Designing a minibinder against acetoacetate decarboxylase

The target is acetoacetate decarboxylase from Pseudomonadota.

Target sequence: MPVHFGPRPTSPRSSGWYRDVTSMTLSFLTDAEHVAQYLPQPYSVAEVPVVRITYACNRDVDWLAGHGYNLVSVSVAAKFQGERDQLEGNYCLVMWEDLADPILTGRELQGIPKLFASIDEHQIDDGRWSTRAHHFNHTFLEMRVSGLRAPTAEEIAASEAAREGRDHPMAWRCLPGISGFGVVSSQFTTFPSENIIEEAWVGEGQVTWQQQSWEQNPTQCHIINALADLPVVQWLPAVVARGSTNLIVMERLPREIG

Starting binder: MFETIKKYSENEEAFEIAEEAYDEYIEERPDSDPATQFAMQQAGQMLTTAFLMPSEGLFKRMLEYLQNEKVLEVIEEFLEFLEEYEEKR

Predicted complex (target, then binder):
């Protein structure tokens, strides 16, 4: 928005569909006590404290008239235990995007902690996948996947069983006061999506963070450095997938949870 | 410092007291110079985050990134003010 120009125009193409999504998800187990410090109450770390780092190459996006953008998100397996809602899923710690339109929309409407970064489209060299995120001309994250193979039927079944009813994406929509101490609004949110996976491969992932000084990145260094300091107890298999995503599922719209 | 933050972040009523105290802290200092006024605004924003995420580890990290002595002074002064404010209200 700005709201004072009225509502965003609509078109028959204005849908939640992302028609061509390529993703690379690198996962690891972390120390639950360590990562718990980043979760506001009533969120808590899940029994199995998985951190997921996801690169997505979004193309042919309907609400963007066929344009696209890249993102890198970091989430941790979490539970929400409120008075009305008890959910299991992933708490979004940060989501970098390289286009302002989805950053502004996601922050304002769902409270997704979106930030700007330049994110290279993935490169594939002899079956090895890689990408970089950078800001102010300083690379802060590299992601690599190698050894890709088709998943077994057993791996597919295990993945689906692990996700059943435990894959709610969750965030914190927090708008601080205009001129000092205080909060104007604070809500916890869930923002479900429908993901159609046409192809998937499993491999080994490597994540490299580069710690940043204030001079290199004054608005994000504290986030980058905190994520770089997450303990890696055990790497889990990496997943590369291609398919599509719908962000508007009428039976499961984004909502406040409490 | 952190114990005061923890105390006044326990529930909505406690946080409202901290908000009232901060407004009064500012109102008592109308003649502050521009650098101090900027520091009070920055301290307020940092304190908001600290009260919303009452974690000793996060608070220590916030202070590690804090290079402005005036902002630190305001944080310390306000937390002392808050400790006494409830008795005076």
């Amino acid at each position: 928005m700005p709201v004072h120009f009225g509502p965003r125009p609509t078109s028959p193409r204005s849908s939640g569909w992302y028609r061509d999504v390529t993703s690379m998800t690198l996962s690891f187990l972390t120390d639950a006590e360590h990562v718990a410090q980043y979760l506001p109450q009533p969120y808590s770390v899940a029994e199995v404290p998985v951190v997921r780092i996801t690169y997505a190459c979004n193309r042919d996006v309907d609400w963007l008239a066929g344009h696209g953008y890249n993102l890198v998100s970091v989430s941790v397996a979490a539970k929400f235990q409120g008075e009305r809602d008890q959910l299991e899923g992933n708490y979004c710690l940060v989501m970098w995007e390289d286009l302002a339109d989805p950053i502004l929309t996601g922050r304002e409407l769902q409270g997704i902690p979106k930030l700007f970064a330049s994110i290279d489209e993935h490169q594939i060299d002899d079956g090895r996948w890689s990408t970089r995120a950078h800001h102010f001309n300083h690379t802060f994250l590299e992601m690599r996947v190698s050894g890709l193979r088709a998943p077994t039927a057993e791996e597919i079944a295990a993945s689906e069983a692990a996700r059943e009813g435990r894959d709610h994406p969750m965030a914190w929509r927090c708008l601080p006061g205009i001129s000092g101490f205080g909060v104007v609004s604070s809500q916890f949110t869930t923002f479900p999506s429908e993901n159609i996976i046409e192809e998937a491969w499993v491999g080994e992932g490597q994540v490299t963070w580069q710690q940043q000084s204030w001079e290199q990145n004054p608005t994000q260094c504290h986030i980058i450095n905190a994520l770089a300091d997450l303990p890696v107890v055990q790497w889990l298999p990496a997943v590369v997938a291609r398919g599509s995503t719908n962000l508007i599922v009428m039976e499961r719209l984004p909502r406040e949870i409490g | 410092m952190f114990e005061t933050i923890k105390k006044y972040s326990e529930n909505e009523e406690a946080f409202e007291i901290a908000e009232e105290a901060y407004d009064e802290y500012i109102e008592e200092r109308p003649d502050s110079d521009p650098a101090t006024q900027f520091a009070m605004q920055q301290a307020g924003q940092m304190l908001t985050t600290a009260f919303l995420m009452p974690s000793e580890g996060l608070f220590k990290r916030m202070l590690e990134y804090l290079q402005n002595e005036k902002v630190l002074e305001v944080i310390e002064e306000f937390l002392e003010f808050l400790e006494e404010y409830e008795e005076k209200r």

All structures and binding effects described here are predicted from computer models rather than measured.

The first candidate makes the replacements A18G, M53D and Y65F in the starting binder, and predicted affinity falls. Originally, the binder's Ala18 touches target Phe181, its loop residue Met53 lies against target Tyr38, Leu39, Pro40 and Trp172, and its Tyr65 hydrogen-bonds to target Asn225. The variant cannot be placed reliably, but a charge among nonpolar groups, a helix-loosening glycine and a missing hydroxyl are all plausible costs. The starting design remains the incumbent.

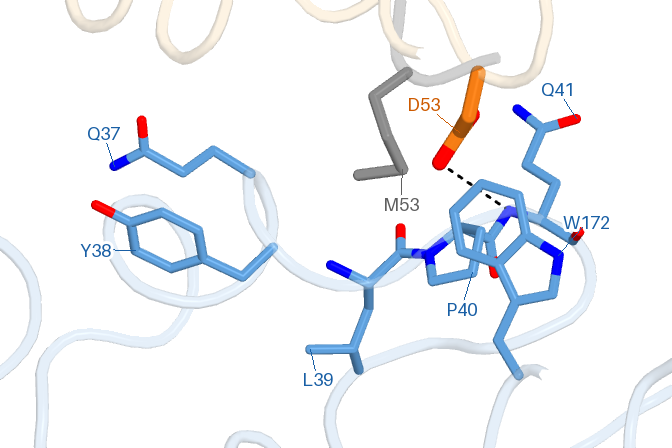
M53D near target Tyr38, Leu39, Pro40 and Trp172, with the old side chain gray, the new one orange and target residues blue. These views use one predicted model apiece and draw its polar contacts as dashes; the text follows the consensus of the predictions, so the two can differ.

The pair T4I and F15Y, compared with the incumbent, is predicted to leave affinity about the same. Binder position 4, in the first helix, has no lasting target contact with either residue, and Tyr15, in the second, meets target Phe181 as phenylalanine did. Contacts appear with target Gly180 and Gln37, while binder Ala18 loses Phe181. Neither replacement is kept.

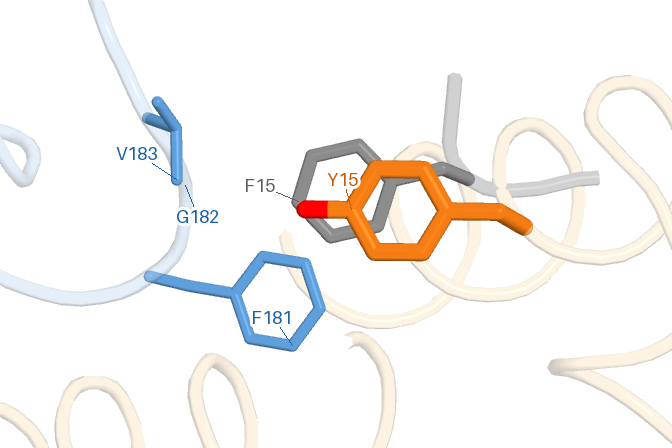
F15Y beside target Phe181, Gly182 and Val183.

The variant with F15Y and L52F is expected to bind better and becomes the incumbent. In the binder's third helix, Phe52 meets target Trp172 and Val183 as leucine did, perhaps covering them more fully. Binder Gln45 also gains a backbone hydrogen bond with target Gly180. The previous candidate's neutral result hints that L52F matters, although it is not tested alone.

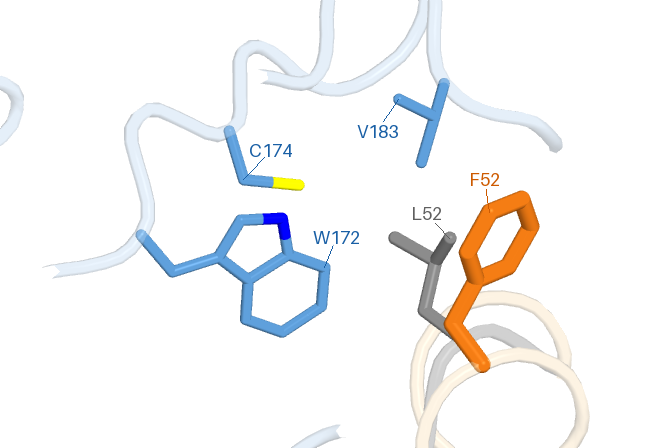
L52F beside target Trp172, Cys174 and Val183.

F52V and M53K, placed in the incumbent, shift predicted binding sharply for the worse. The binder's Val52 still reaches target Trp172 and Val183, and its Lys53 keeps methionine's neighbors while adding hydrogen bonds to the backbone of target Gln37 and Leu39. These bonds may not repay the cost of bringing a charge to a largely nonpolar patch. Binder Gln45 also loses target Gly180.

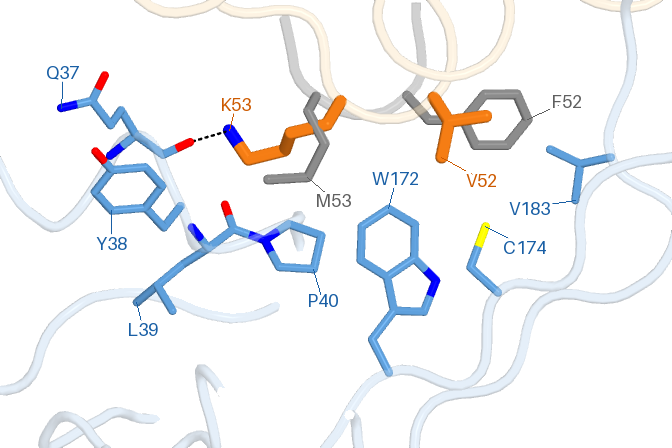
M53K and F52V near target Gln37, Tyr38, Leu39, Pro40, Trp172 and Val183.

In the candidate carrying F52Y, M53F and R61Y, modelled recognition of the target is much poorer. The new rings at binder positions 52 and 53 keep the old partners. The clearer change is in the fourth helix, where Arg61 formed a salt bridge with target Asp229 and hydrogen bonds to Tyr38 and the Asn225 backbone. Tyrosine bonds instead to the backbone of target His222 and Ala226, probably a poor exchange for that charged network.

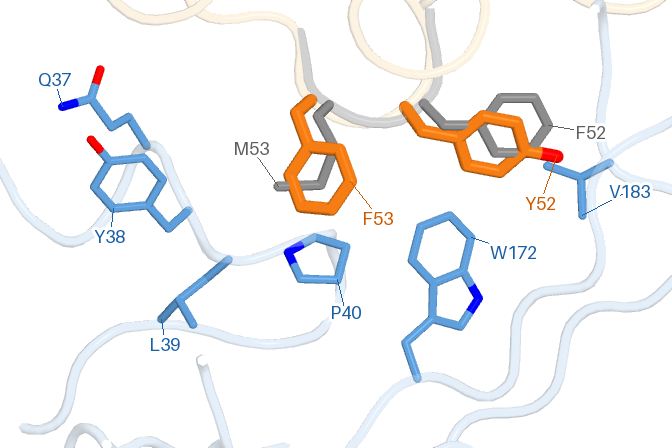
M53F and F52Y near target Tyr38, Leu39, Pro40, Trp172 and Val183.

With Y15F, F52R and Y65L, the binder's computed affinity drops. Its Phe15 only grazes target Phe181 and Gly182, and its Arg52 keeps Trp172 but loses Val183. Binder Leu65 retains target His222 but gives up Cys221 and, having no hydroxyl, the hydrogen bond to Asn225. Any of these losses could contribute.

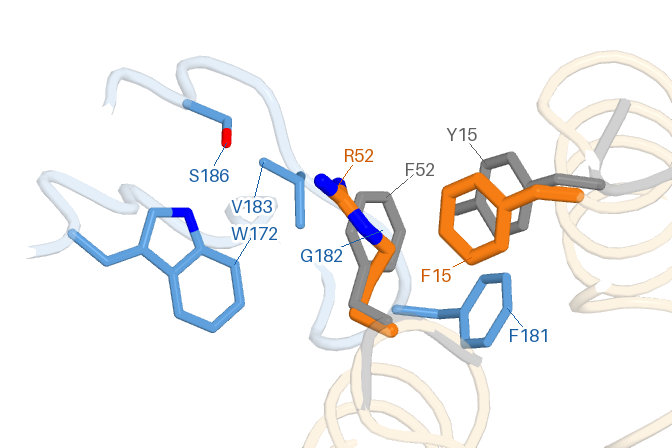
F52R and Y15F near target Trp172, Phe181, Gly182 and Val183.

Together, E19L, Y22F and T48V are predicted to reduce affinity greatly. Binder positions 19 and 22 still touch target Phe181. In the third helix, Thr48 hydrogen-bonded to the backbone of target Gly182, which the similarly shaped valine can only rest against. Leaving that backbone without its polar partner is a likely cost, though the other replacements may share the blame.

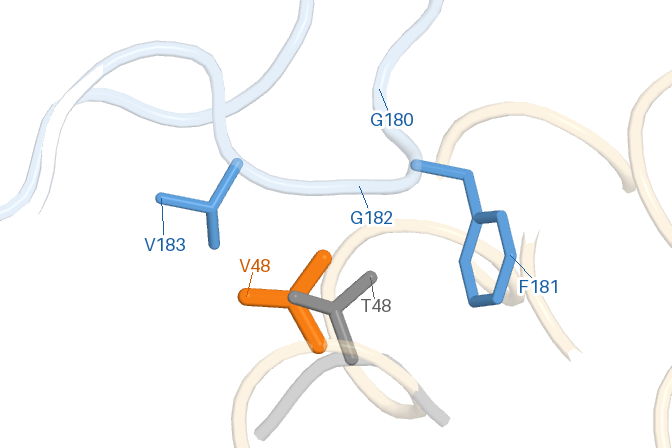
T48V beside target Gly180, Phe181, Gly182 and Val183.

The variant with T4I, Y8F and L66V is predicted to bind better, and all three are carried forward. Binder positions 4 and 8 lie in the first helix and position 66 in a loop. None holds a lasting contact with the target before or after, so the contacts do not explain the gain.

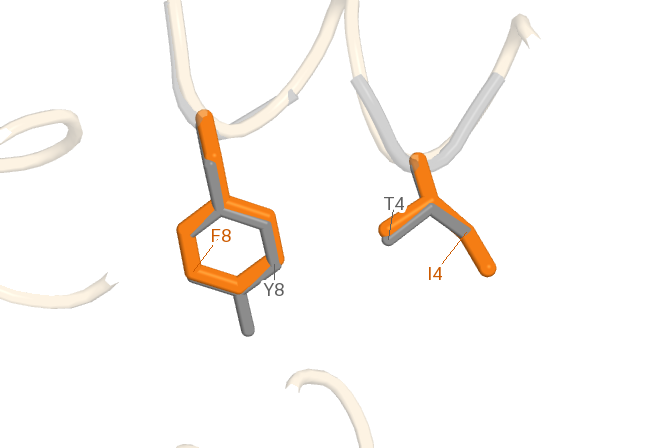
T4I and Y8F, with no target residue close enough to be drawn.

Introducing E19S, F52L and K88N shifts computed binding favorably, giving a new incumbent. The binder's Ser19 touches target Phe181 as glutamate did, its restored Leu52 meets Trp172 but not Val183, and position 88 stays clear of the target. Binder Tyr15 now hydrogen-bonds to the target's Val183 backbone, Ala18 regains Phe181 and Tyr22 reaches Gly180, while binder Gln45 and Thr48 lose their bonds to Gly180. The second helix may be settling more snugly against this target loop, but no single replacement can be credited.

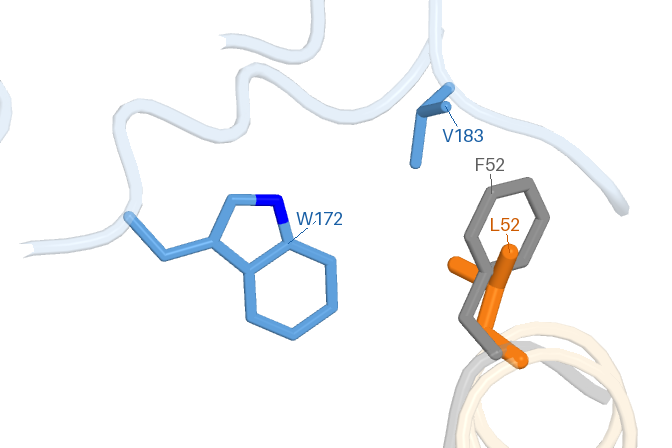
F52L beside target Trp172 and Val183.

In the candidate with F51V, M53H and Y65F, predicted recognition is far weaker. Binder Val51 still touches target Phe181, though with a smaller side chain. His53 bonds to the target's Gln37 backbone and keeps Pro40, but loses Tyr38, Leu39 and Trp172, suggesting that a short polar ring cannot span the patch as methionine does. Binder Phe65 keeps target Cys221 and His222 but cannot bond to Asn225.

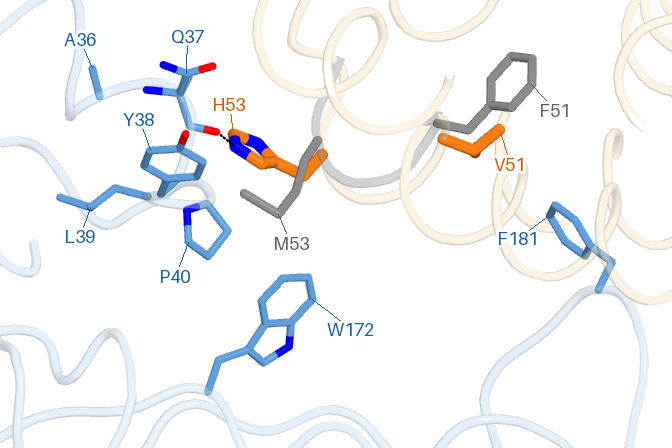
M53H and F51V near target Gln37, Tyr38, Leu39, Pro40, Trp172 and Phe181.

With R61H and Y65L, expected affinity falls steeply. The binder's His61 makes just a hydrogen bond to the backbone of target His222, giving up arginine's links to Tyr38, Asn225, Ala226 and Asp229. Its Leu65 again loses target Cys221 and Asn225. Both side chains are shorter than those they replace, and they appear to leave the target's helix poorly held.

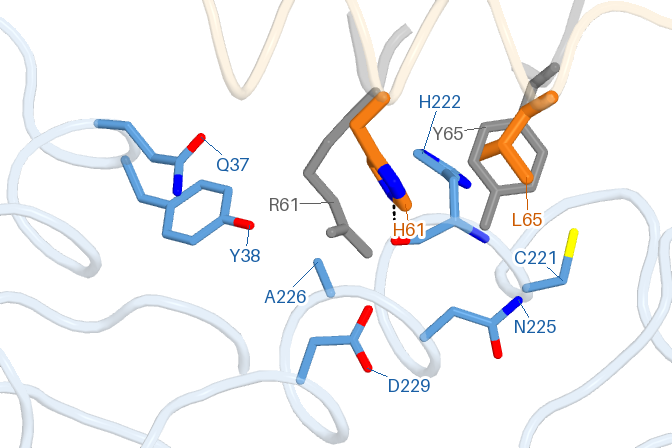
R61H and Y65L near target Tyr38, Cys221, His222, Asn225, Ala226 and Asp229.

Relative to the incumbent, Y15W, L47D and L58F are predicted to weaken affinity severely. Beforehand, binder Tyr15 and Leu47 flank target Phe181, and binder Leu58 rests against target Tyr38. No dependable binding arrangement emerges for the variant, so the new contacts are unknown. Aspartate would put a charge beside a nonpolar ring, and the larger aromatics might crowd their sites.

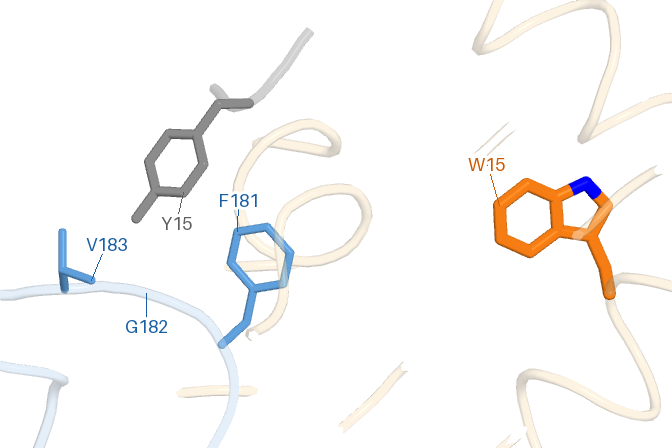
Y15W, laid onto the incumbent's pose, beside target Phe181, Gly182 and Val183.

The variant with L52A and L58N is expected to bind less well. Binder Ala52 still touches target Trp172, and Asn58 keeps both the backbone hydrogen bond to target Gln37 and the contact with Tyr38. Each, however, offers less nonpolar surface to an aromatic ring than leucine does, which may explain the decline. Binder Arg61 also loses its bond to target Asn225.

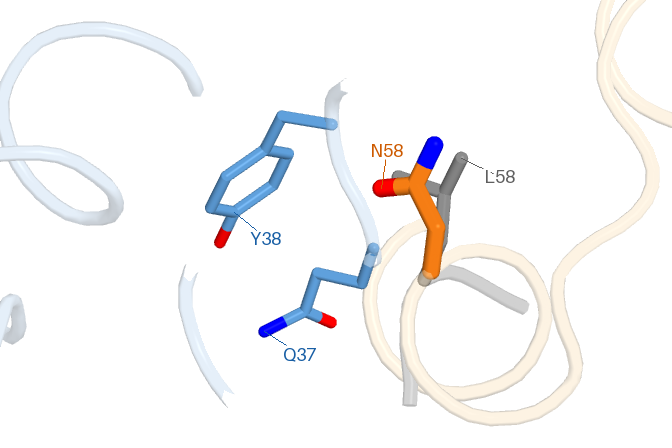
L58N beside target Gln37 and Tyr38.

S19N, Q45A and T48S, placed in the incumbent, shift predicted binding unfavorably. Binder Asn19 still meets target Phe181, position 45 only brushes the same loop before and after, and Ser48 preserves the hydrogen bond to the Gly182 backbone. Binder Tyr22 loses target Gly180, but such small contact changes offer no clear explanation.

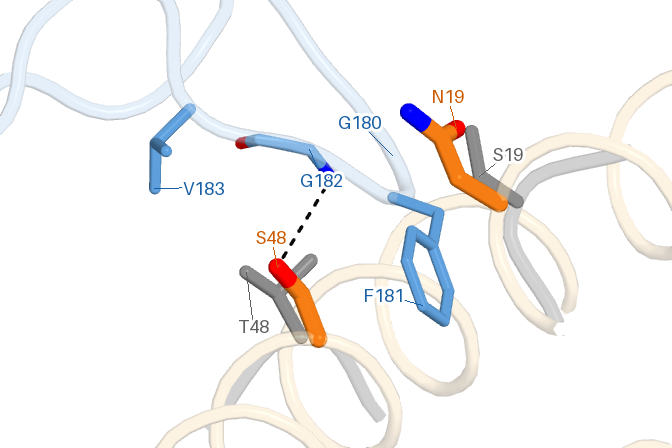
T48S and S19N near target Gly180, Phe181, Gly182 and Val183.

The best design overall carries T4I, Y8F, F15Y, E19S, L66V and K88N, and is predicted to bind far better than the starting binder.

Final binder: MFEIIKKFSENEEAYEIASEAYDEYIEERPDSDPATQFAMQQAGQMLTTAFLMPSEGLFKRMLEYVQNEKVLEVIEEFLEFLEEYEENR

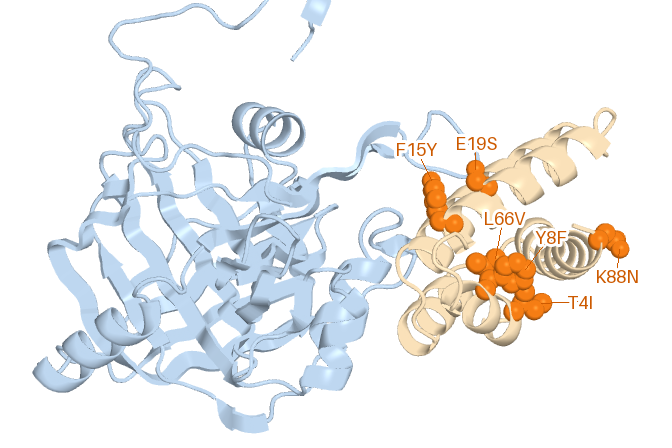
The final complex, with the target pale blue, the binder pale orange and side chains that differ from the start shown as orange spheres.

The predictions favor a binder that surrounds target Phe181 with uncharged side chains, here Tyr15, Ala18, Ser19, Tyr22, Leu47 and Phe51, while the hydroxyls of Tyr15 and Thr48 bond to the backbone of target Val183 and Gly182. Binder position 52 suits leucine or phenylalanine against target Trp172. The patch around target Tyr38 is best served by flexible, nonpolar Met53 together with Leu58. Along the target's helix, the models favor Arg61 to pair with Asp229 and Tyr65 to bond with Asn225.

Because replacements are made in groups, these preferences are inferences. They argue against charges at binder positions 47, 52 and 53, rings at 53, small side chains at 51 and 52, and giving up Thr48, Arg61 or Tyr65.